Client: What chemical problem does this site pose? The target is a PIN domain-containing protein from Thermoprotei, and the design is a 67-residue minibinder.

Target: MRRTSCKVLLDTSTLMLIYDGVDPIELIDDAMEAKCEYLVPEPVIDELIRLSTQGLGFKSKAARLALKYLSGKVSVISLKGKKFKTADDFIKEYVKLNPDVIVATLDEDLKNYLKKLGIRIITWWFSKRKFIEI

Starting design: QSFRLPFAAILAAMELVPEGELFDYIIRKLEELLAEARRRGLRTEEDREAFRRAERELARFKRRRAQ

This is the structural model for those sequences.
């Protein structure tokens, strides 16, 4: 059985945890007991860029911290010839083509969608301050 | 419609991310936005000023990379 992989897709909700002092790569590696490869969708990057200059509230600061954090740590992924309005739509299509990817997200609607497809999910357990596979 | 905010966002991101695949993506986004602005035209002085600044920053990056 050679189907296991440690490729982890980070969505915006997971990256926003950086503002709360969470190191998502380190803590996901801890949960996986492995050094994983980290992937960030182009539309997630686009969203972070847009948020980073809005100048109001904590979302702008969180987006700037996330962009700085990601430097040199991740691969940027795309779906050739396709444009997506939201990161969630990208992720839903990507996992159909790449079913061995593990998705790190806090978004309940996305979790529910991914469960129905049998996609592995890692999420944040707030009270324990750990990532867990669900 | 306006190009000012998209240019400002990309330039700010370039300062936060100095290298790597993410930086390469951000540079591609800047090049694409410059090309789109050339195709559609720039209607306000704010947009023209943002365009010129973006061109200067891309040129500055390319000179550093060539060294």
């Amino acid at each position: 059985m050679r189907r296991t992989s440690c490729k982890v897709l980070l969505d915006t909700s997971t990256l926003m945890l950086i503002y709360d002092g969470v190191d998502p790569i380190e803590l996901i590696d801890d949960a996986m007991e492995a050094k994983c490869e980290y992937l960030v969708p182009e539309p997630v990057i686009d969203e972070l860029i847009r948020l980073s200059t809005q100048g109001l509230g904590f979302k702008s600061k969180a987006a700037r911290l996330a962009l700085k954090y990601l430097s040199g740590k991740v691969s940027v992924i795309s779906l050739k010839g396709k444009k997506f309005k939201t990161a969630d739509d990208f992720i839903k299509e990507y996992v159909k083509l790449n079913p061995d990817v593990i998705v790190a997200t806090l978004d309940e609607d996305l979790k529910n969608y991914l469960k129905k497809l049998g996609i592995r999910i890692i999420t944040w357990w707030f009270s324990k301050r750990k990532f867990i596979e669900i | 419609q306006s190009f000012r905010l998209p240019f400002a966002a990309i330039l700010a991101a370039m300062e936060l991310v100095p290298e790597g695949e993410l930086f390469d993506y951000i540079i591609r986004k800047l090049e694409e936005l410059l090309a789109e602005a050339r195709r559609r035209g720039l209607r306000t002085e704010e947009d023209r000023e943002a365009f010129r600044r973006a061109e200067r920053e891309l040129a500055r990056f390319k000179r550093r990379r060539a060294q």

Consultant: The binder has to cover exposed hydrocarbon while accommodating the charges beside it. Target I45, I49, L67, L70 and V76 form a nonpolar patch, bordered by acidic E42 and D46, basic R64 and K68, and a loop at S71 and G72. Every structure and effect discussed here is computed, and none comes from a binding experiment.

Client: How does E19K+R43K compare with the starting design?

Consultant: Predicted binding is much weaker. Binder loop residue E19 grazes target S71 and G72, whereas K19 makes no lasting contact, and position 43 makes none either way. The binder shifts, taking its L16 off target R64 and L67 and its V17 off L67. That lost packing may explain the decline, though its cause is unclear.

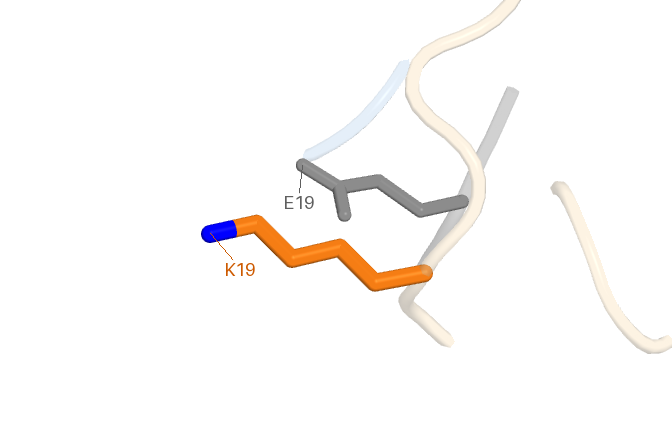
Binder replacement E19K, with the old side chain gray and the new orange; target residues, where drawn in close-ups, are blue. These views use one predicted model apiece and draw its polar contacts as dashes; the text goes by what most predictions agree on, which may be fewer bonds.

Client: What about A13L+E21T?

Consultant: Predicted affinity decreases. In the binder's first helix, L13 keeps alanine's contact with target I49 and adds L67. In the second helix, T21 loses glutamate's packing against target S75 and its hydrogen bond to the V76 backbone. Threonine may be too short to reach that strand.

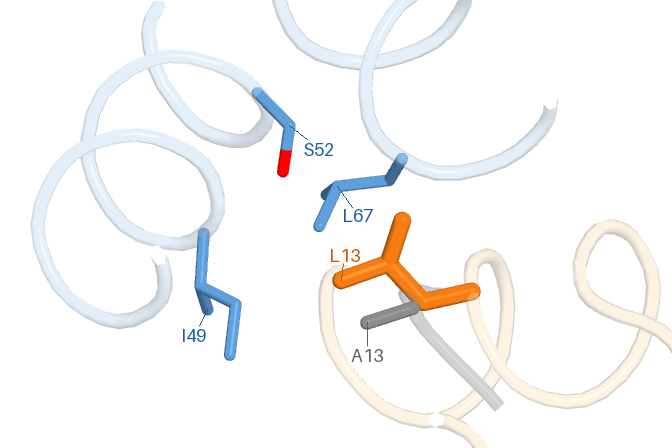
A13L with target I49, S52 and L67.

Client: And A12P+E21D?

Consultant: The predicted effect is strongly negative, and no reliable bound arrangement emerges. Binder A12 lightly touches target T53 from within a helix, which proline could distort. Aspartate keeps the charge of E21 but has less reach toward target V76. Either could be responsible.

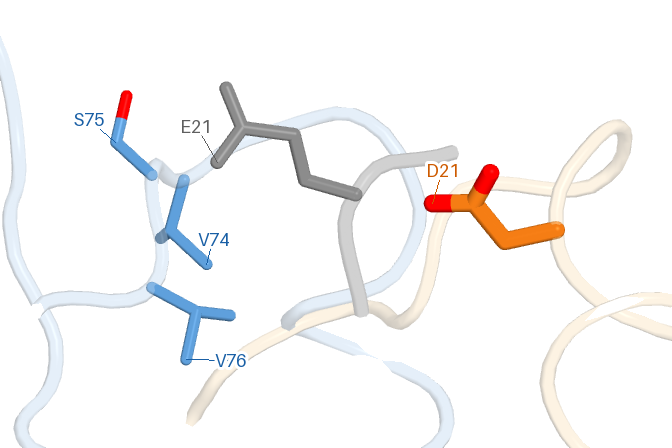
E21D overlaid on the earlier pose, with target V74, S75 and V76.

Client: What does V17F+P18I do?

Consultant: It reduces predicted binding. In the binder's loop, V17 rests against target L67 and S71, while the bulkier F17 only brushes S71. I18 takes over both contacts, but binder L22 loses target V76. The added hydrocarbon seems mostly to rearrange the packing.

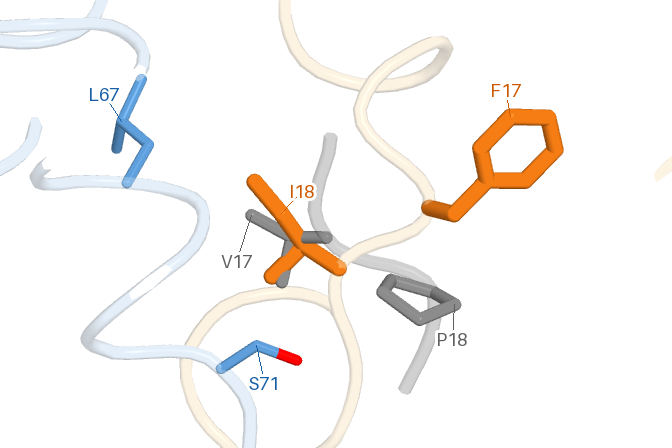
V17F+P18I with target L67 and S71.

Client: How does L16I+L22I fare?

Consultant: Predicted binding is essentially unchanged, so the starting design remains the incumbent. Binder I16 retains target R64 and L67 and adds K68, while I22 retains target I45, L70 and V76 and adds V74. These similar nonpolar side chains appear to do the same job, despite the extra contacts.

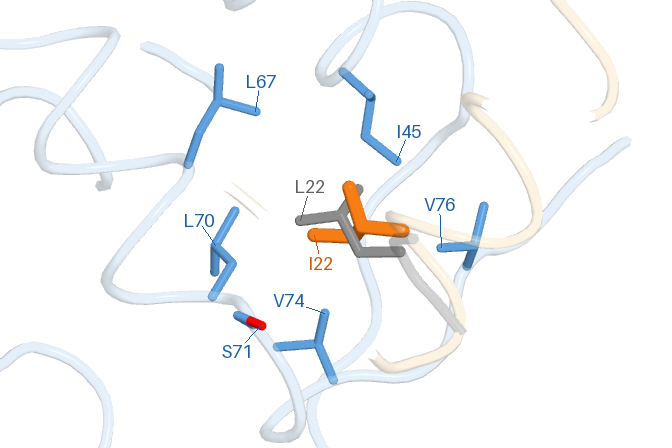
L22I with target I45, L70, V74 and V76.

Client: What happens with A9T+E21N?

Consultant: Predicted binding is weaker. Binder T9 keeps alanine's packing against target I49 and T53 and adds a hydrogen bond to T53. N21 still bonds to the target's V76 backbone but no longer lies against S75. Glutamate's length or charge may matter, although threonine could share the blame.

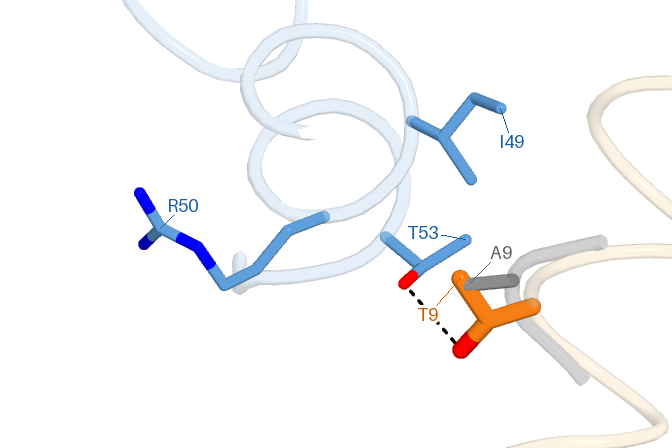
A9T with target I49, R50 and T53.

Client: And P18K+E49R?

Consultant: Predicted affinity increases, and this variant becomes the incumbent. Where binder P18 only grazes target S71, K18 hydrogen-bonds to it through the backbone. Neighbouring E19 gains a backbone-to-backbone bond with target G72, though binder A9 loses target T53. Removing proline frees a backbone NH, which plausibly helps the loops pair. Binder position 49 has no stable contact either way, but its contribution cannot be separated.

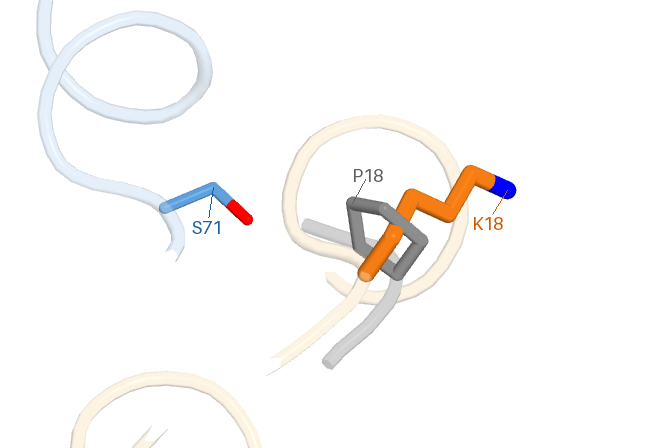
P18K with target S71.

Client: What does L5E+K29R do?

Consultant: The predicted effect is positive, and both replacements carry forward. Binder position 5 stays out of steady contact. R29 preserves lysine's salt bridge to target D46, while binder E21 gains packing against target V76 and loses a hydrogen bond to S75. Arginine's broad guanidinium group may pair better with the carboxylate, but the contacts do not settle it.

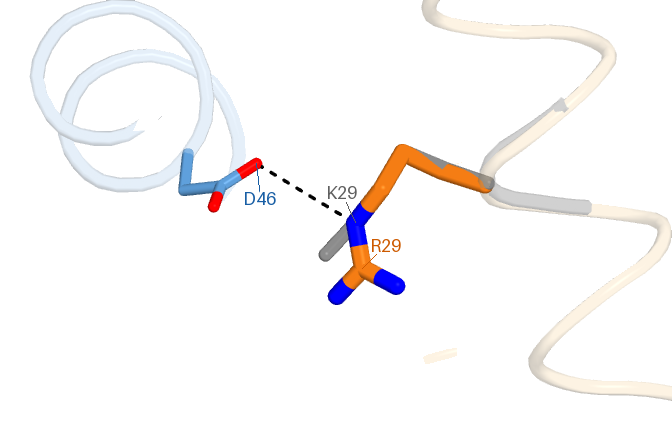
K29R with target D46.

Client: How about A9M+L22A?

Consultant: Predicted affinity stays about level, and the incumbent stands. Binder M9 extends beyond target I49 to R50 and T53, whereas A22 gives up most of leucine's packing against target I45 and L70. A gain may offset a loss, or neither may matter much.

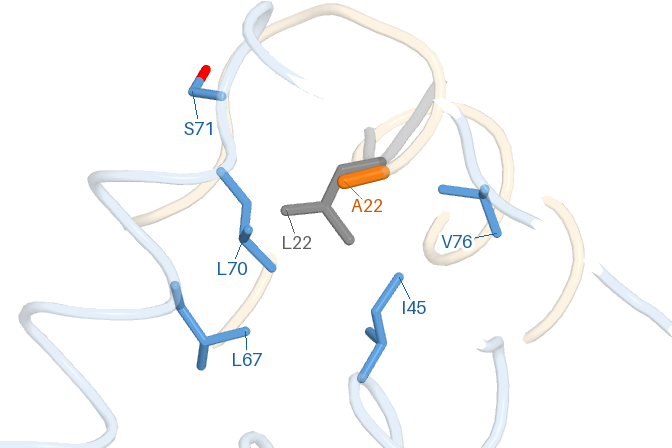
L22A with target I45, L70 and V76.

Client: What comes of A13Q+Y25P?

Consultant: Predicted binding is greatly reduced, and the binder cannot be placed with confidence. Its Y25 normally covers target E42, I45, D46 and V76 and hydrogen-bonds to D46. Proline removes the aromatic ring and hydroxyl and may bend the second helix. Glutamine also puts a larger, polar group where binder A13 meets target I49.

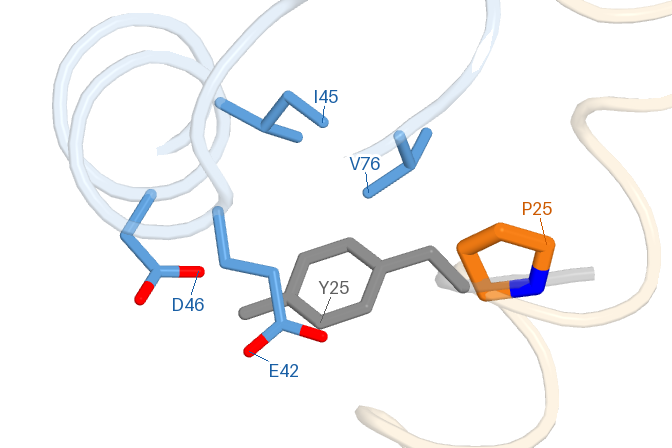
Y25P overlaid on the earlier pose, with target E42, I45, D46 and V76.

Client: And A9Y+E19T?

Consultant: Predicted affinity decreases sharply. Binder Y9 contacts target T53 in place of I49. T19 keeps the backbone bonds to target S71 and G72 but loses packing against G72. Tyrosine may be too bulky here, though such modest contact changes do not explain so large a drop.

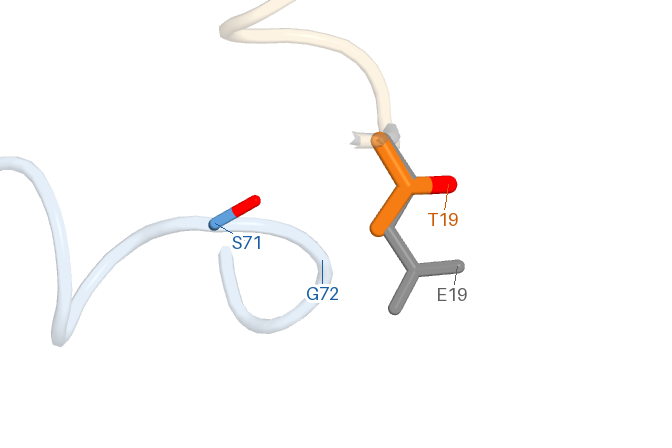
E19T with target S71 and G72.

Client: How does M14G+L22A compare?

Consultant: Predicted binding is improved, making this the incumbent. Binder position 14 has no lasting contact before or after, and A22 again only skims target I45, L70 and V76. Binder A9 moves from target I49 to T53, and Y25 loses target V76. The contacts do not account for the gain, but both variants containing L22A suggest that leucine is dispensable.

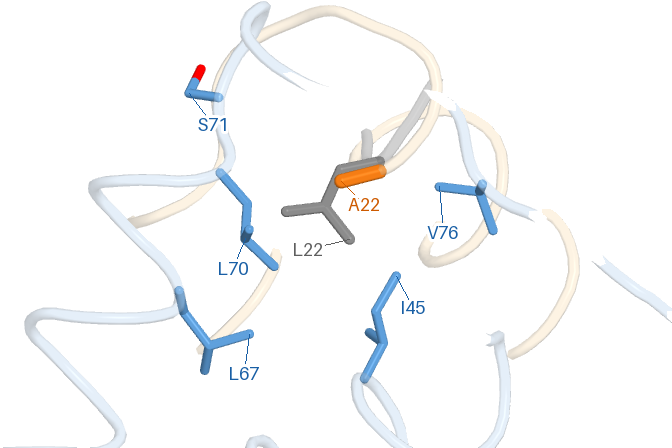
L22A beside target I45, L67, L70 and V76.

Client: What about R28N+R29M?

Consultant: The predicted effect is severely negative, with no dependable pose. In the incumbent, R28 forms a salt bridge with target E42, and R29 with target D46. Neutral side chains can form neither, which suggests that charge pairing helps position the second helix.

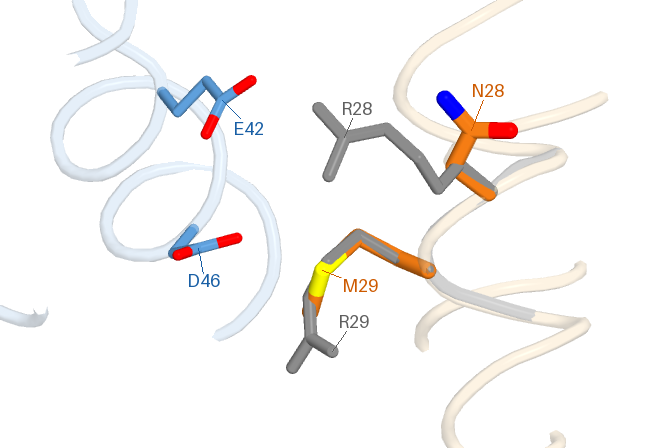
R28N+R29M overlaid on the earlier pose, with target E42 and D46.

Client: What happens with E19A+Y25R?

Consultant: Predicted binding is far weaker. The binder adopts a different pose, in which R25 forms salt bridges with target E42 and D46 but lacks tyrosine's packing against I45. A19 loses the backbone bonds to target S71 and G72. Alanine has the same backbone groups, so that loss may follow from the move. The new charge pairs apparently cannot compensate.

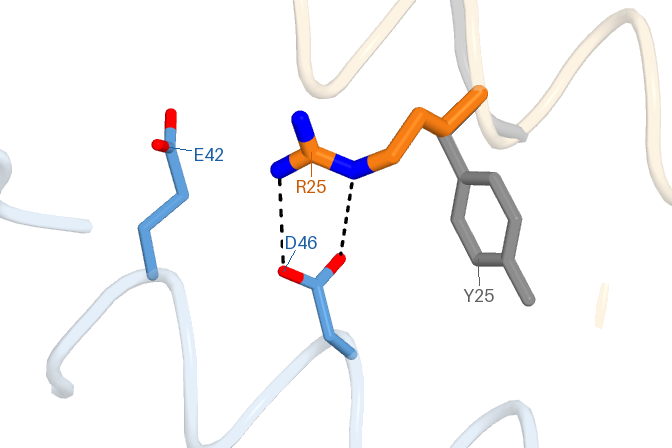
Y25R with target E42 and D46, the old binder overlaid on the new pose.

Client: And V17M+R29L?

Consultant: Predicted affinity decreases steeply, and the binder's placement becomes uncertain. Leucine cannot keep the salt bridge from binder R29 to target D46, and methionine may fit less well than V17 against target L67 and S71. Both variants that neutralize position 29 lose a reliable pose, although neither changes it alone.

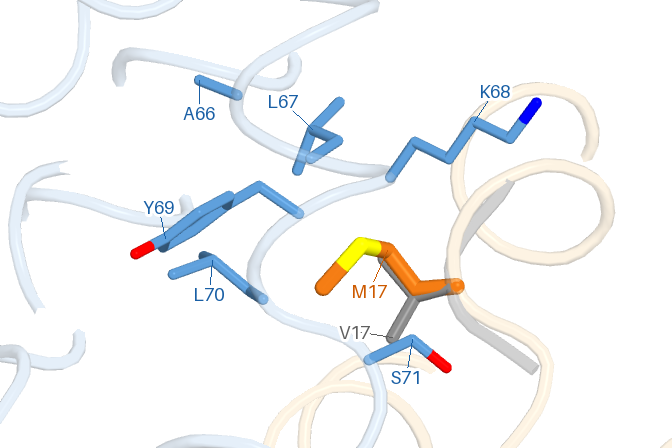
V17M overlaid on the earlier pose, with target residues A66 through S71.

Client: How does K18P+Y25V fare?

Consultant: Predicted binding is much reduced. Restoring binder P18 removes that position's backbone bond to target S71. V25 touches target E42, I45 and V76 but has no hydroxyl to offer D46. The binder slides, and its E15 gains a salt bridge to target K68, while its A13, L16 and V17 lose target I49, R64 and L67, respectively. The missing hydrogen bonds may be what holds the incumbent in register.

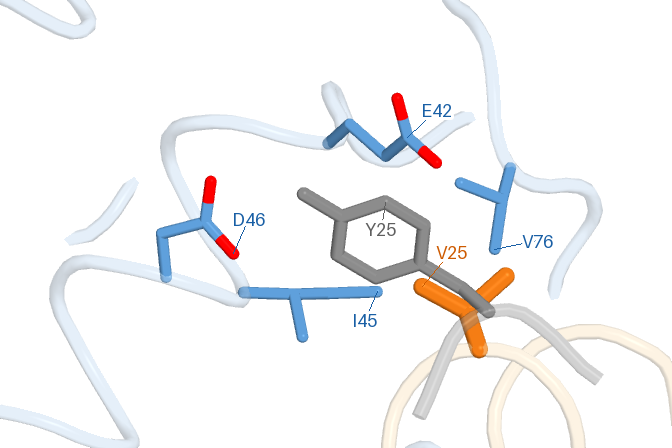
Y25V with target E42, I45, D46 and V76.

Client: Which design is best overall?

Consultant: The one carrying L5E+M14G+P18K+L22A+K29R+E49R. Its predicted binding is far stronger than the starting design's, and its interface is modelled with confidence.

Final design: QSFREPFAAILAAGELVKEGEAFDYIIRRLEELLAEARRRGLRTEEDRRAFRRAERELARFKRRRAQ

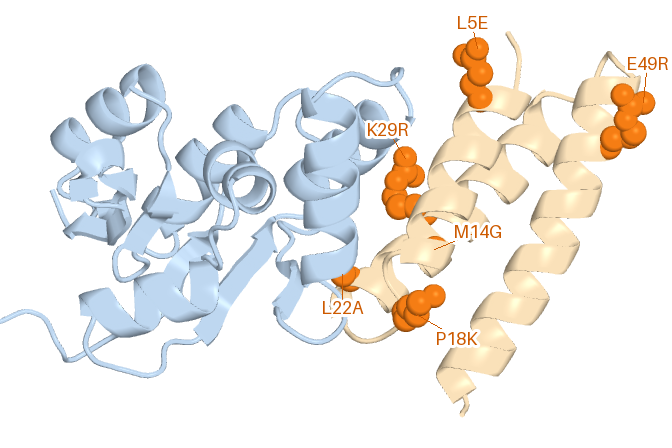
The final complex, with the target pale blue, the binder pale orange and side chains that differ from the start as orange spheres.

Client: What does this target want from a binder?

Consultant: Because the replacements come in pairs, individual roles are inferences. At the acidic edge, the predictions favor arginines at binder positions 28 and 29, facing target E42 and D46, and tyrosine at 25, which both covers target I45 and hydrogen-bonds to D46. They favor glutamate at 21, long enough to lie along target S75 and bond to the V76 backbone, and a loop whose backbone at 18 and 19 can pair with target S71 and G72.

Across the nonpolar patch, they favor modest side chains: alanines at binder 9 and 13 against target T53 and I49, leucine or isoleucine at 16 against target R64 and L67, and valine at 17 against target L67 and S71. Alanine suffices at 22. They disfavor proline at 18 or within the contacting helices, shorter residues at 21, neutralizing the arginines, and aromatic bulk at 9 or 17.